User: How does this nanobody sit on its target, an acyl-CoA synthetase from Alphaproteobacteria?

Target: MAKLHELAKVIRSKNAGALLLTLDIMFDNEEAYRTVFDSGVLSPRKIASLYNLSDNQVEIIAFEVALAIKITIPRHTTAGSPGDSDVYGAQQHAPLLDLEITSG

Starting design: QVQLQESGGGLVQPGGSLRLSCAASGSSLSDFIVGWYRQAPGKQREPVAISMRGGGTFYAEPVKGRFTISRDNAQNKVYLQMNSLKPEDTAVYYCWLYGPRTDEESWGQGTQVTVSS

Here is the predicted structure of the unmutated complex.
């Protein structure tokens, strides 16, 4: 068993408009990409659980040629609002780092 | 290039209802997360509602329970049903879309909603 941050080359987040957050997971080899993607751990249900959302609020796109996975979700705190400690959304990927990846 | 055109705005009394429409052309709405923003005079533009491509929705707190976003991908349209309208809802309402595959973003020209006695 490996953690997501051990298999991914890059894990990062950013805003997409005021209410959306994107999470990018990029791999530098096909084996690592296949291990994570085929595990099914990056599912709407798992992401919704980590971010306190409903499953249908999570969108996941695989970019197989680029060895990347992109997750788009609503952001609970509006970007730039008074309660926002991360205006650019650059620190929102932390819940993904320690996700455990199991074969099949 | 996606173009957006809103309609359905107008003057309505407090407690009334309006339904906004947004017609898209140039691309299929099925590729986009869609939403509505609004801007009152002298205020920053604020988000109102979002419809994810998979059907999930998200609403700003001031409108939750009163507004409903929907979409018709076959007709390439987005709607905002606004019930129990308050003077505070007076604003220009903008249709918005975001392509999660491409990171592209587009805005409509806006439609005025005025809630007044």
């Amino acid at each position: 068993m490996a953690k997501l941050h051990e298999l991914a080359k890059v894990i990062r987040s950013k805003n997409a408009g005021a209410l959306l957050l994107t999470l990018d997971i990029m791999f530098d080899n096909e084996e690592a990409y296949r291990t994570v993607f085929d595990s099914g751990v990056l599912s709407p249900r798992k992401i919704a659980s980590l971010y306190n959302l409903s499953d249908n609020q999570v969108e996941i796109i695989a970019f197989e040629v680029a060895l990347a996975i992109k997750i788009t979700i609503p952001r609970h705190t509006t970007a730039g609002s008074p309660g926002d400690s991360d205006v650019y959304g650059a620190q929102q990927h932390a819940p993904l780092l320690d996700l455990e990846i199991t074969s099949g | 290039q996606v173009q957006l055109q809103e309609s359905g705005g107008g003057l309505v009394q407090p407690g009334g209802s309006l339904r906004l429409s947004c017609a898209a052309s140039g691309s299929s709405l099925s590729d986009f997360i869609v939403g509505w923003y609004r801007q009152a005079p002298g205020k920053q533009r604020e988000p109102v509602a979002i419809s994810m491509r998979g059907g999930g929705t998200f609403y700003a707190e001031p409108v939750k329970g009163r507004f409903t976003i929907s979409r018709d991908n076959a007709q390439n349209k987005v709607y905002l049903q606004m019930n129990s309208l308050k003077p505070e809802d007076t604003a220009v309402y903008y249709c918005w879309l975001y392509g999660p595959r491409t990171d592209e973003e587009s805005w409509g020209q806006g439609t005025q909603v005025t809630v007044s006695s």

Reply: With each chain numbered sequentially, the binder's CDR1, CDR2 and nearby framework gather around target L19 and L20. CDR2 also meets target N56, Q57 and E59, while CDR3 reaches K14, I61, F63 and K70. All structures and binding effects here are computed, not measured.

User: Binder G56 makes a backbone hydrogen bond with target N56. Would G56->S be a gain or a loss?

Reply: A large predicted loss. The variant finds no reliable placement, perhaps because this turn needs glycine's flexibility.

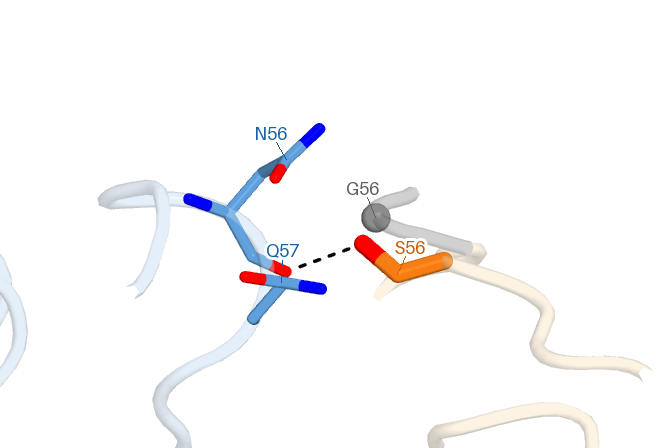
G56->S near target N56 and Q57, with the old side chain gray, the new one orange and target residues blue. The close-ups each come from a single predicted structure, whose polar contacts are dashed; the text goes by what most predictions agree on, which may be fewer bonds.

User: Binder G54 hydrogen-bonds through its backbone to target E59, and D103 forms salt bridges with target K14 and K70. Does G54->F/D103->L leave binding intact?

Reply: No, it severely impairs predicted binding, leaving no convincing complex. A ring may crowd the turn, but either substitution could be responsible.

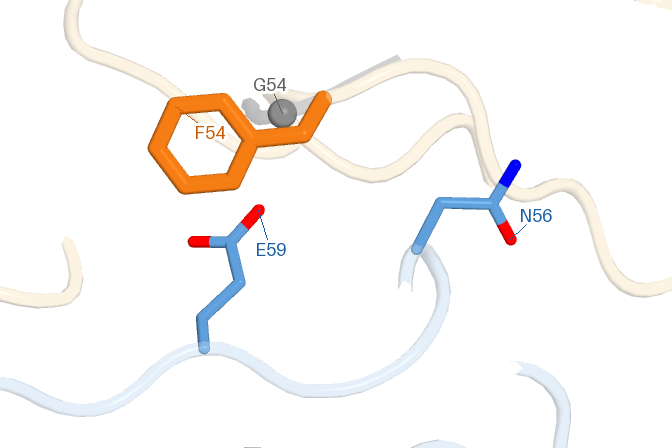
G54->F near target N56 and E59.

User: Binder P100 touches target I61 and hydrogen-bonds to K70, while R101 lies against target I61 and F63. Is P100->Y/R101->W likely to strengthen binding?

Reply: No, it probably weakens it greatly. No dependable pose emerges; the neighboring rings may be too bulky together.

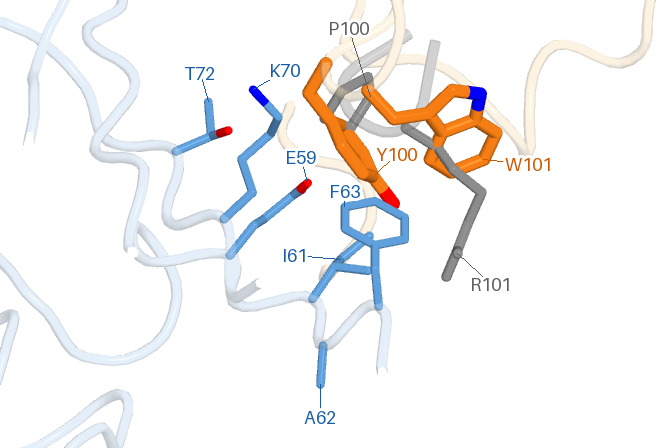
P100->Y/R101->W near target I61, F63 and K70.

User: Binder I50 rests on target L19 and L20. Does I50->E leave binding unchanged?

Reply: No, predicted binding goes up, making this the best design so far. E50 still touches both leucines, adds target G17, and hydrogen-bonds to the backbone of A18 and L19. Its carboxylate probably anchors that loop by accepting bonds from backbone NH groups.

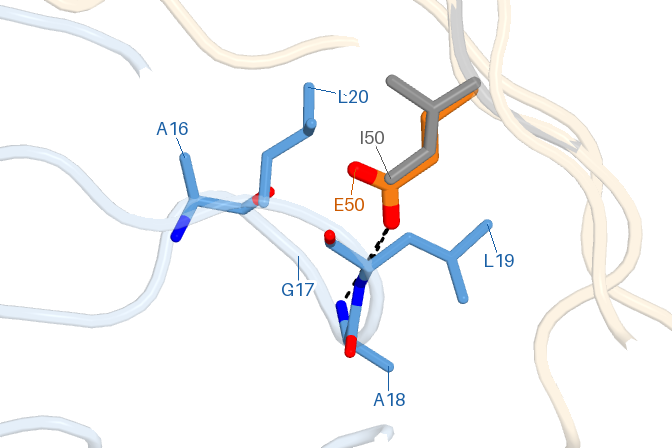
I50->E beside target G17 to L20, with the old binder overlaid on the new pose.

User: Binder E50 now grips that loop, and Y98 touches target A16. Explain briefly how E50->K/Y98->L changes binding.

Reply: It sharply erodes predicted binding, with no credible pose. Lysine cannot accept those hydrogen bonds, though Y98->L may contribute.

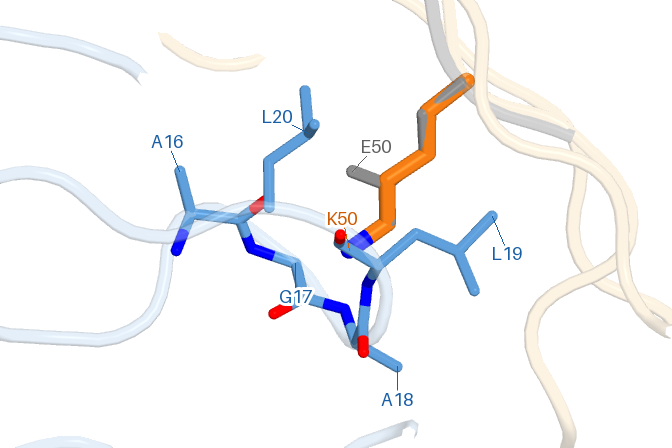
E50->K beside target G17 to L20, with the variant overlaid on the earlier pose.

User: Binder I33 leans on target L20. How would binding shift with I33->F?

Reply: It would probably not shift, so I33 stays. The ring adds contact with target T72, but binder P100 loses its bond to target K70, possibly offsetting that.

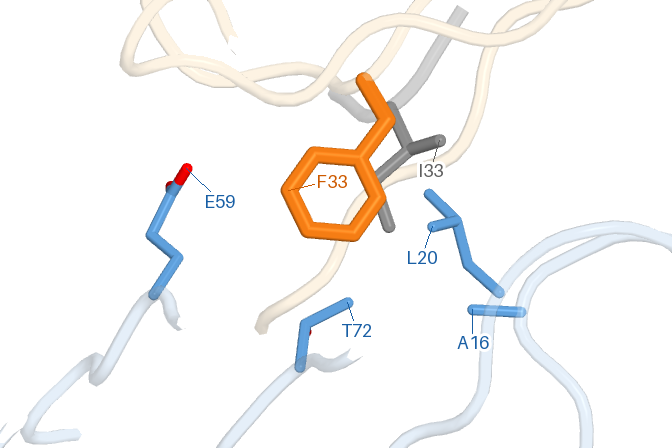
I33->F near target L20 and T72.

User: Besides E50 on its loop, binder R53 contacts target E59 and I61, Y98 touches A16, and D103 now pairs with R12 and K14. Would E50->P/R53->D/Y98->N/D103->E be a gain or a loss?

Reply: A heavy predicted loss, without a trustworthy pose. Proline removes the anchoring carboxylate and aspartate may repel target E59, but neither effect is isolated.

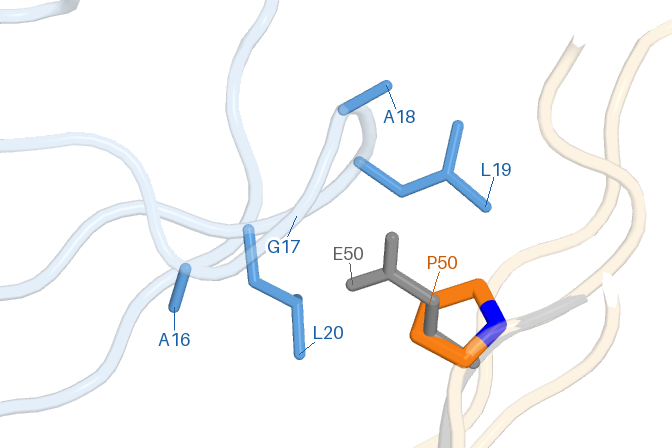
E50->P beside target G17 to L20, with the variant overlaid on the earlier pose.

User: Binder Y59 only grazes target L19, beside the loop backbone that E50 bonds to. Does E50->L/Y59->F leave binding intact?

Reply: No, it impairs predicted binding. L50 touches target L19 and L20 without hydrogen bonds, and F59 makes no lasting contact. The missing bonds are the likelier cause.

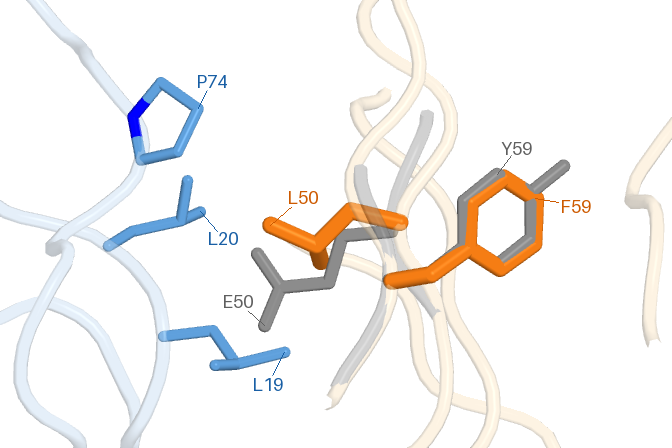
E50->L/Y59->F near target L19, L20 and P74, with the old binder overlaid on the new pose.

User: Binder F58 nestles against target L20, Q57 and P74. Is F58->W likely to strengthen binding?

Reply: No, it probably weakens it considerably. W58 touches target L19 instead, and binder E50 loses its hydrogen bonds, suggesting that the larger ring dislodges the anchor.

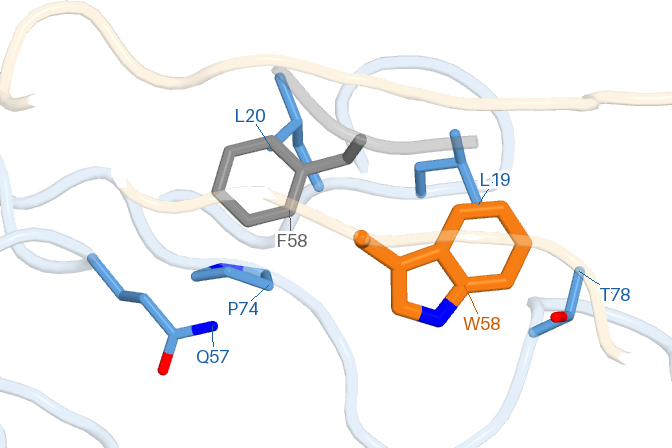
F58->W near target L19, L20, Q57 and P74.

User: Binder P100 has a backbone bond to target K70, and D103 has salt bridges to target R12 and K14. Does P100->V/D103->P leave binding unchanged?

Reply: No, modelled binding goes up, and both substitutions join E50 in the best design so far. V100 keeps the bond and packs against target F63 and K70, P103 touches K14, and binder R101 gains a backbone bond to K70. A snugger loop may outweigh the lost salt bridges.

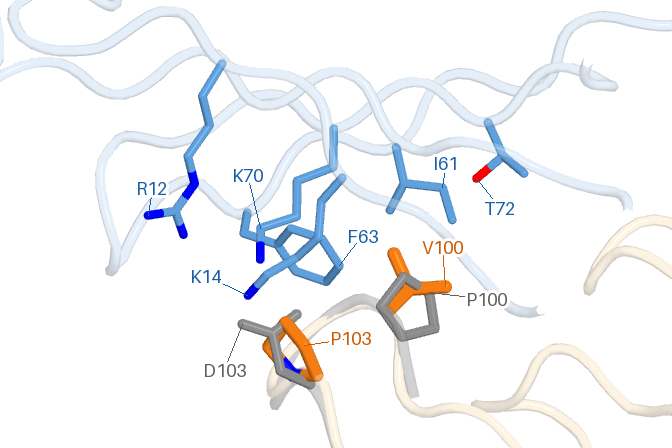
P100->V/D103->P near target R12, K14, F63 and K70.

User: Binder E50 still bonds to target A18 and L19. Explain briefly how the reversion E50->I changes binding.

Reply: It greatly erodes predicted binding. I50 keeps the leucine contacts but cannot hydrogen-bond, and binder Y37 leaves target A18. This lone substitution supports glutamate's role as an anchor.

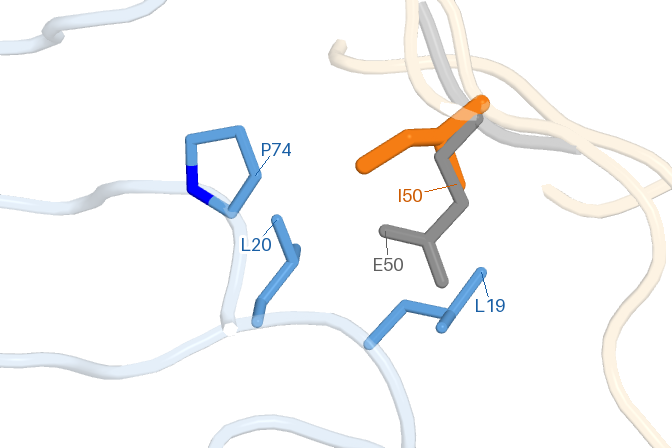
E50->I near target L19 and L20, with the old binder overlaid on the new pose.

User: Binder R53 touches target I61 and bonds through its backbone to E59. How would binding shift with R53->Y?

Reply: It would likely weaken. Y53 keeps those contacts and adds a hydrogen bond to target I61's backbone, so the contacts don't explain the decline.

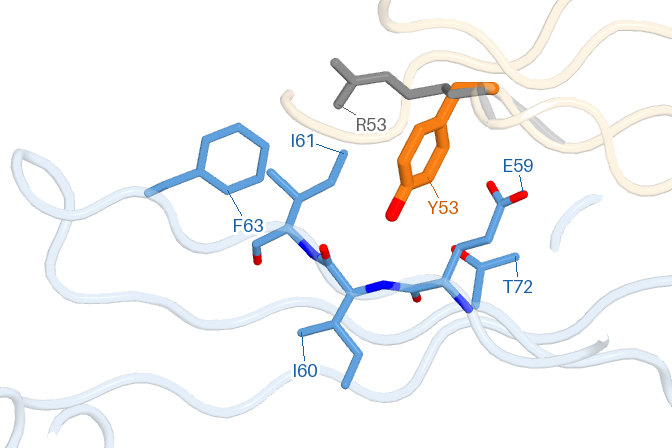
R53->Y near target E59 and I61.

User: Binder E50 holds the target's A18 loop, F58 touches L20, Q57 and P74, R101 meets F63 and K70, and P103 touches K14. Would E50->I/F58->E/R101->Y/P103->E be a gain or a loss?

Reply: A large predicted loss. E58 bonds to target Q57, Y101 covers I61 and F63, and E103 pairs with K14 and K70 but nears acidic D24. The anchor is gone, which may be explanation enough.

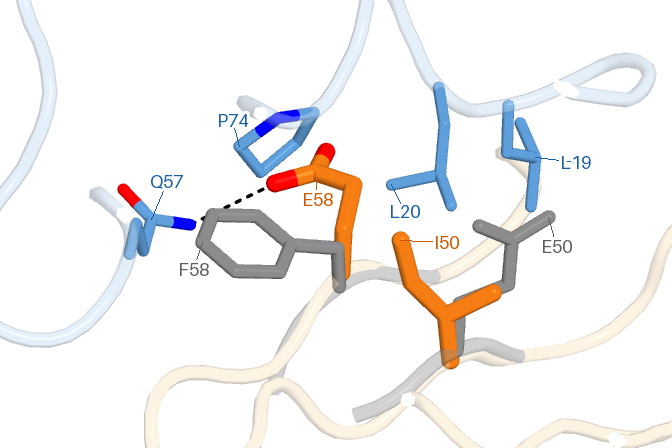
E50->I/F58->E near target L19, L20, Q57 and P74, with the old binder overlaid on the new pose.

User: Binder F58 and R101 retain their contacts, Y59 brushes target L19, and Y98 meets target N15 and A16. Does F58->I/Y59->D/Y98->I/R101->K leave binding intact?

Reply: Yes, predicted binding is essentially untouched, and none is carried forward. I58 touches target L19, L20 and P74, D59 stays peripheral, I98 keeps A16, and K101 mimics arginine. Similar packing probably suffices.

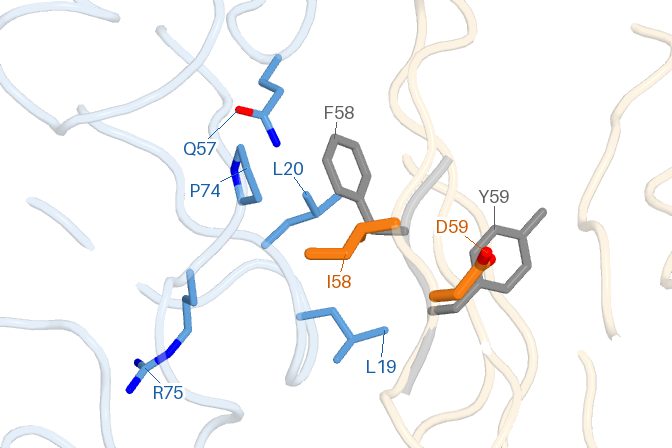
F58->I/Y59->D near target L19, L20 and P74.

User: Binder V34 has no stable target contact, E50 holds the loop, G54 bonds to target E59, and F58 meets L20, Q57 and P74. Is V34->A/E50->I/G54->A/F58->E likely to strengthen binding?

Reply: No, it probably weakens it markedly. A34 stays clear of the target, A54 keeps its bond and touches N56, and E58 bonds to Q57 but leaves L20. Losing E50's hydrogen bonds is again the likely cause.

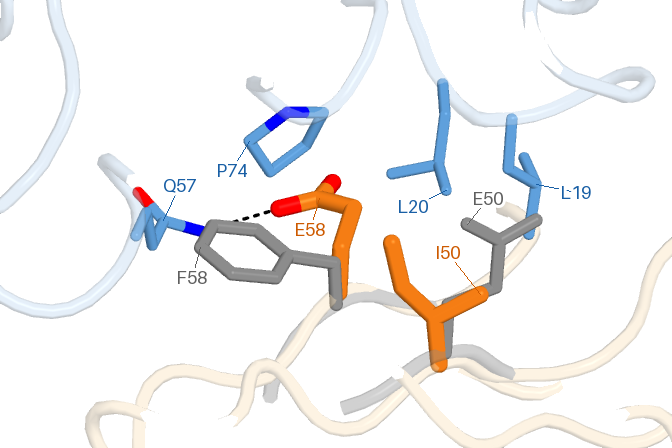
E50->I/F58->E near target L19, L20, Q57 and P74, with the old binder overlaid on the new pose.

User: Binder R53 contacts target E59 and I61, V100 and R101 meet F63 and K70, and P103 touches K14. Does R53->L/V100->I/R101->Y/P103->D leave binding unchanged?

Reply: No, predicted binding goes up, and all four are kept. L53, I100 and Y101 surround target I61, with Y101 also on F63. D103 forms salt bridges with target R12 and K70 and a backbone bond to K14, despite nearby D24. Hydrophobic cover and charge pairing may both help, though no substitution can be credited alone.

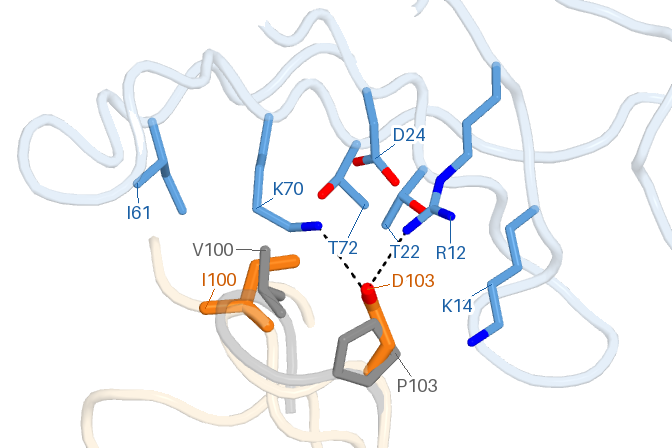
V100->I/P103->D near target R12, K14, D24, I61 and K70.

User: Which design is best overall?

Reply: That one, carrying I50->E/R53->L/P100->I/R101->Y, with D103 restored. It is predicted to bind far better than the start.

Final design: QVQLQESGGGLVQPGGSLRLSCAASGSSLSDFIVGWYRQAPGKQREPVAESMLGGGTFYAEPVKGRFTISRDNAQNKVYLQMNSLKPEDTAVYYCWLYGIYTDEESWGQGTQVTVSS

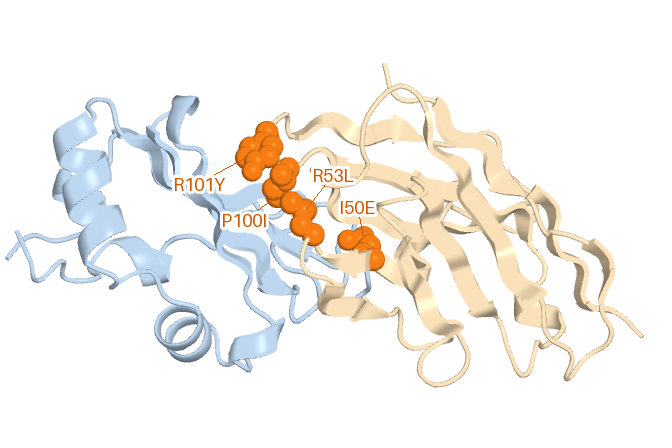
The final complex, with the target pale blue, the binder pale orange and side chains that differ from the start as orange spheres.

User: What does this target want from a binder?

Reply: The predictions most clearly favor glutamate at binder position 50, bonding to the backbone of target A18 and L19. Around it, they favor hydrophobic I33, M52 and F58 against target L20. Target I61 and F63 appear to suit aliphatic side chains at binder 53 and 100 with tyrosine at 101, while backbone bonds hold target E59 and K70. Aspartate at binder 103 complements the target's basic patch, although proline also features in an improved variant.

The predictions argue against replacing binder E50, and against serine at 56, tyrosine at 53 or tryptophan at 58. Bulky rings at 54, or at 100 and 101 together, are suspect too, though those appear only in combined substitutions.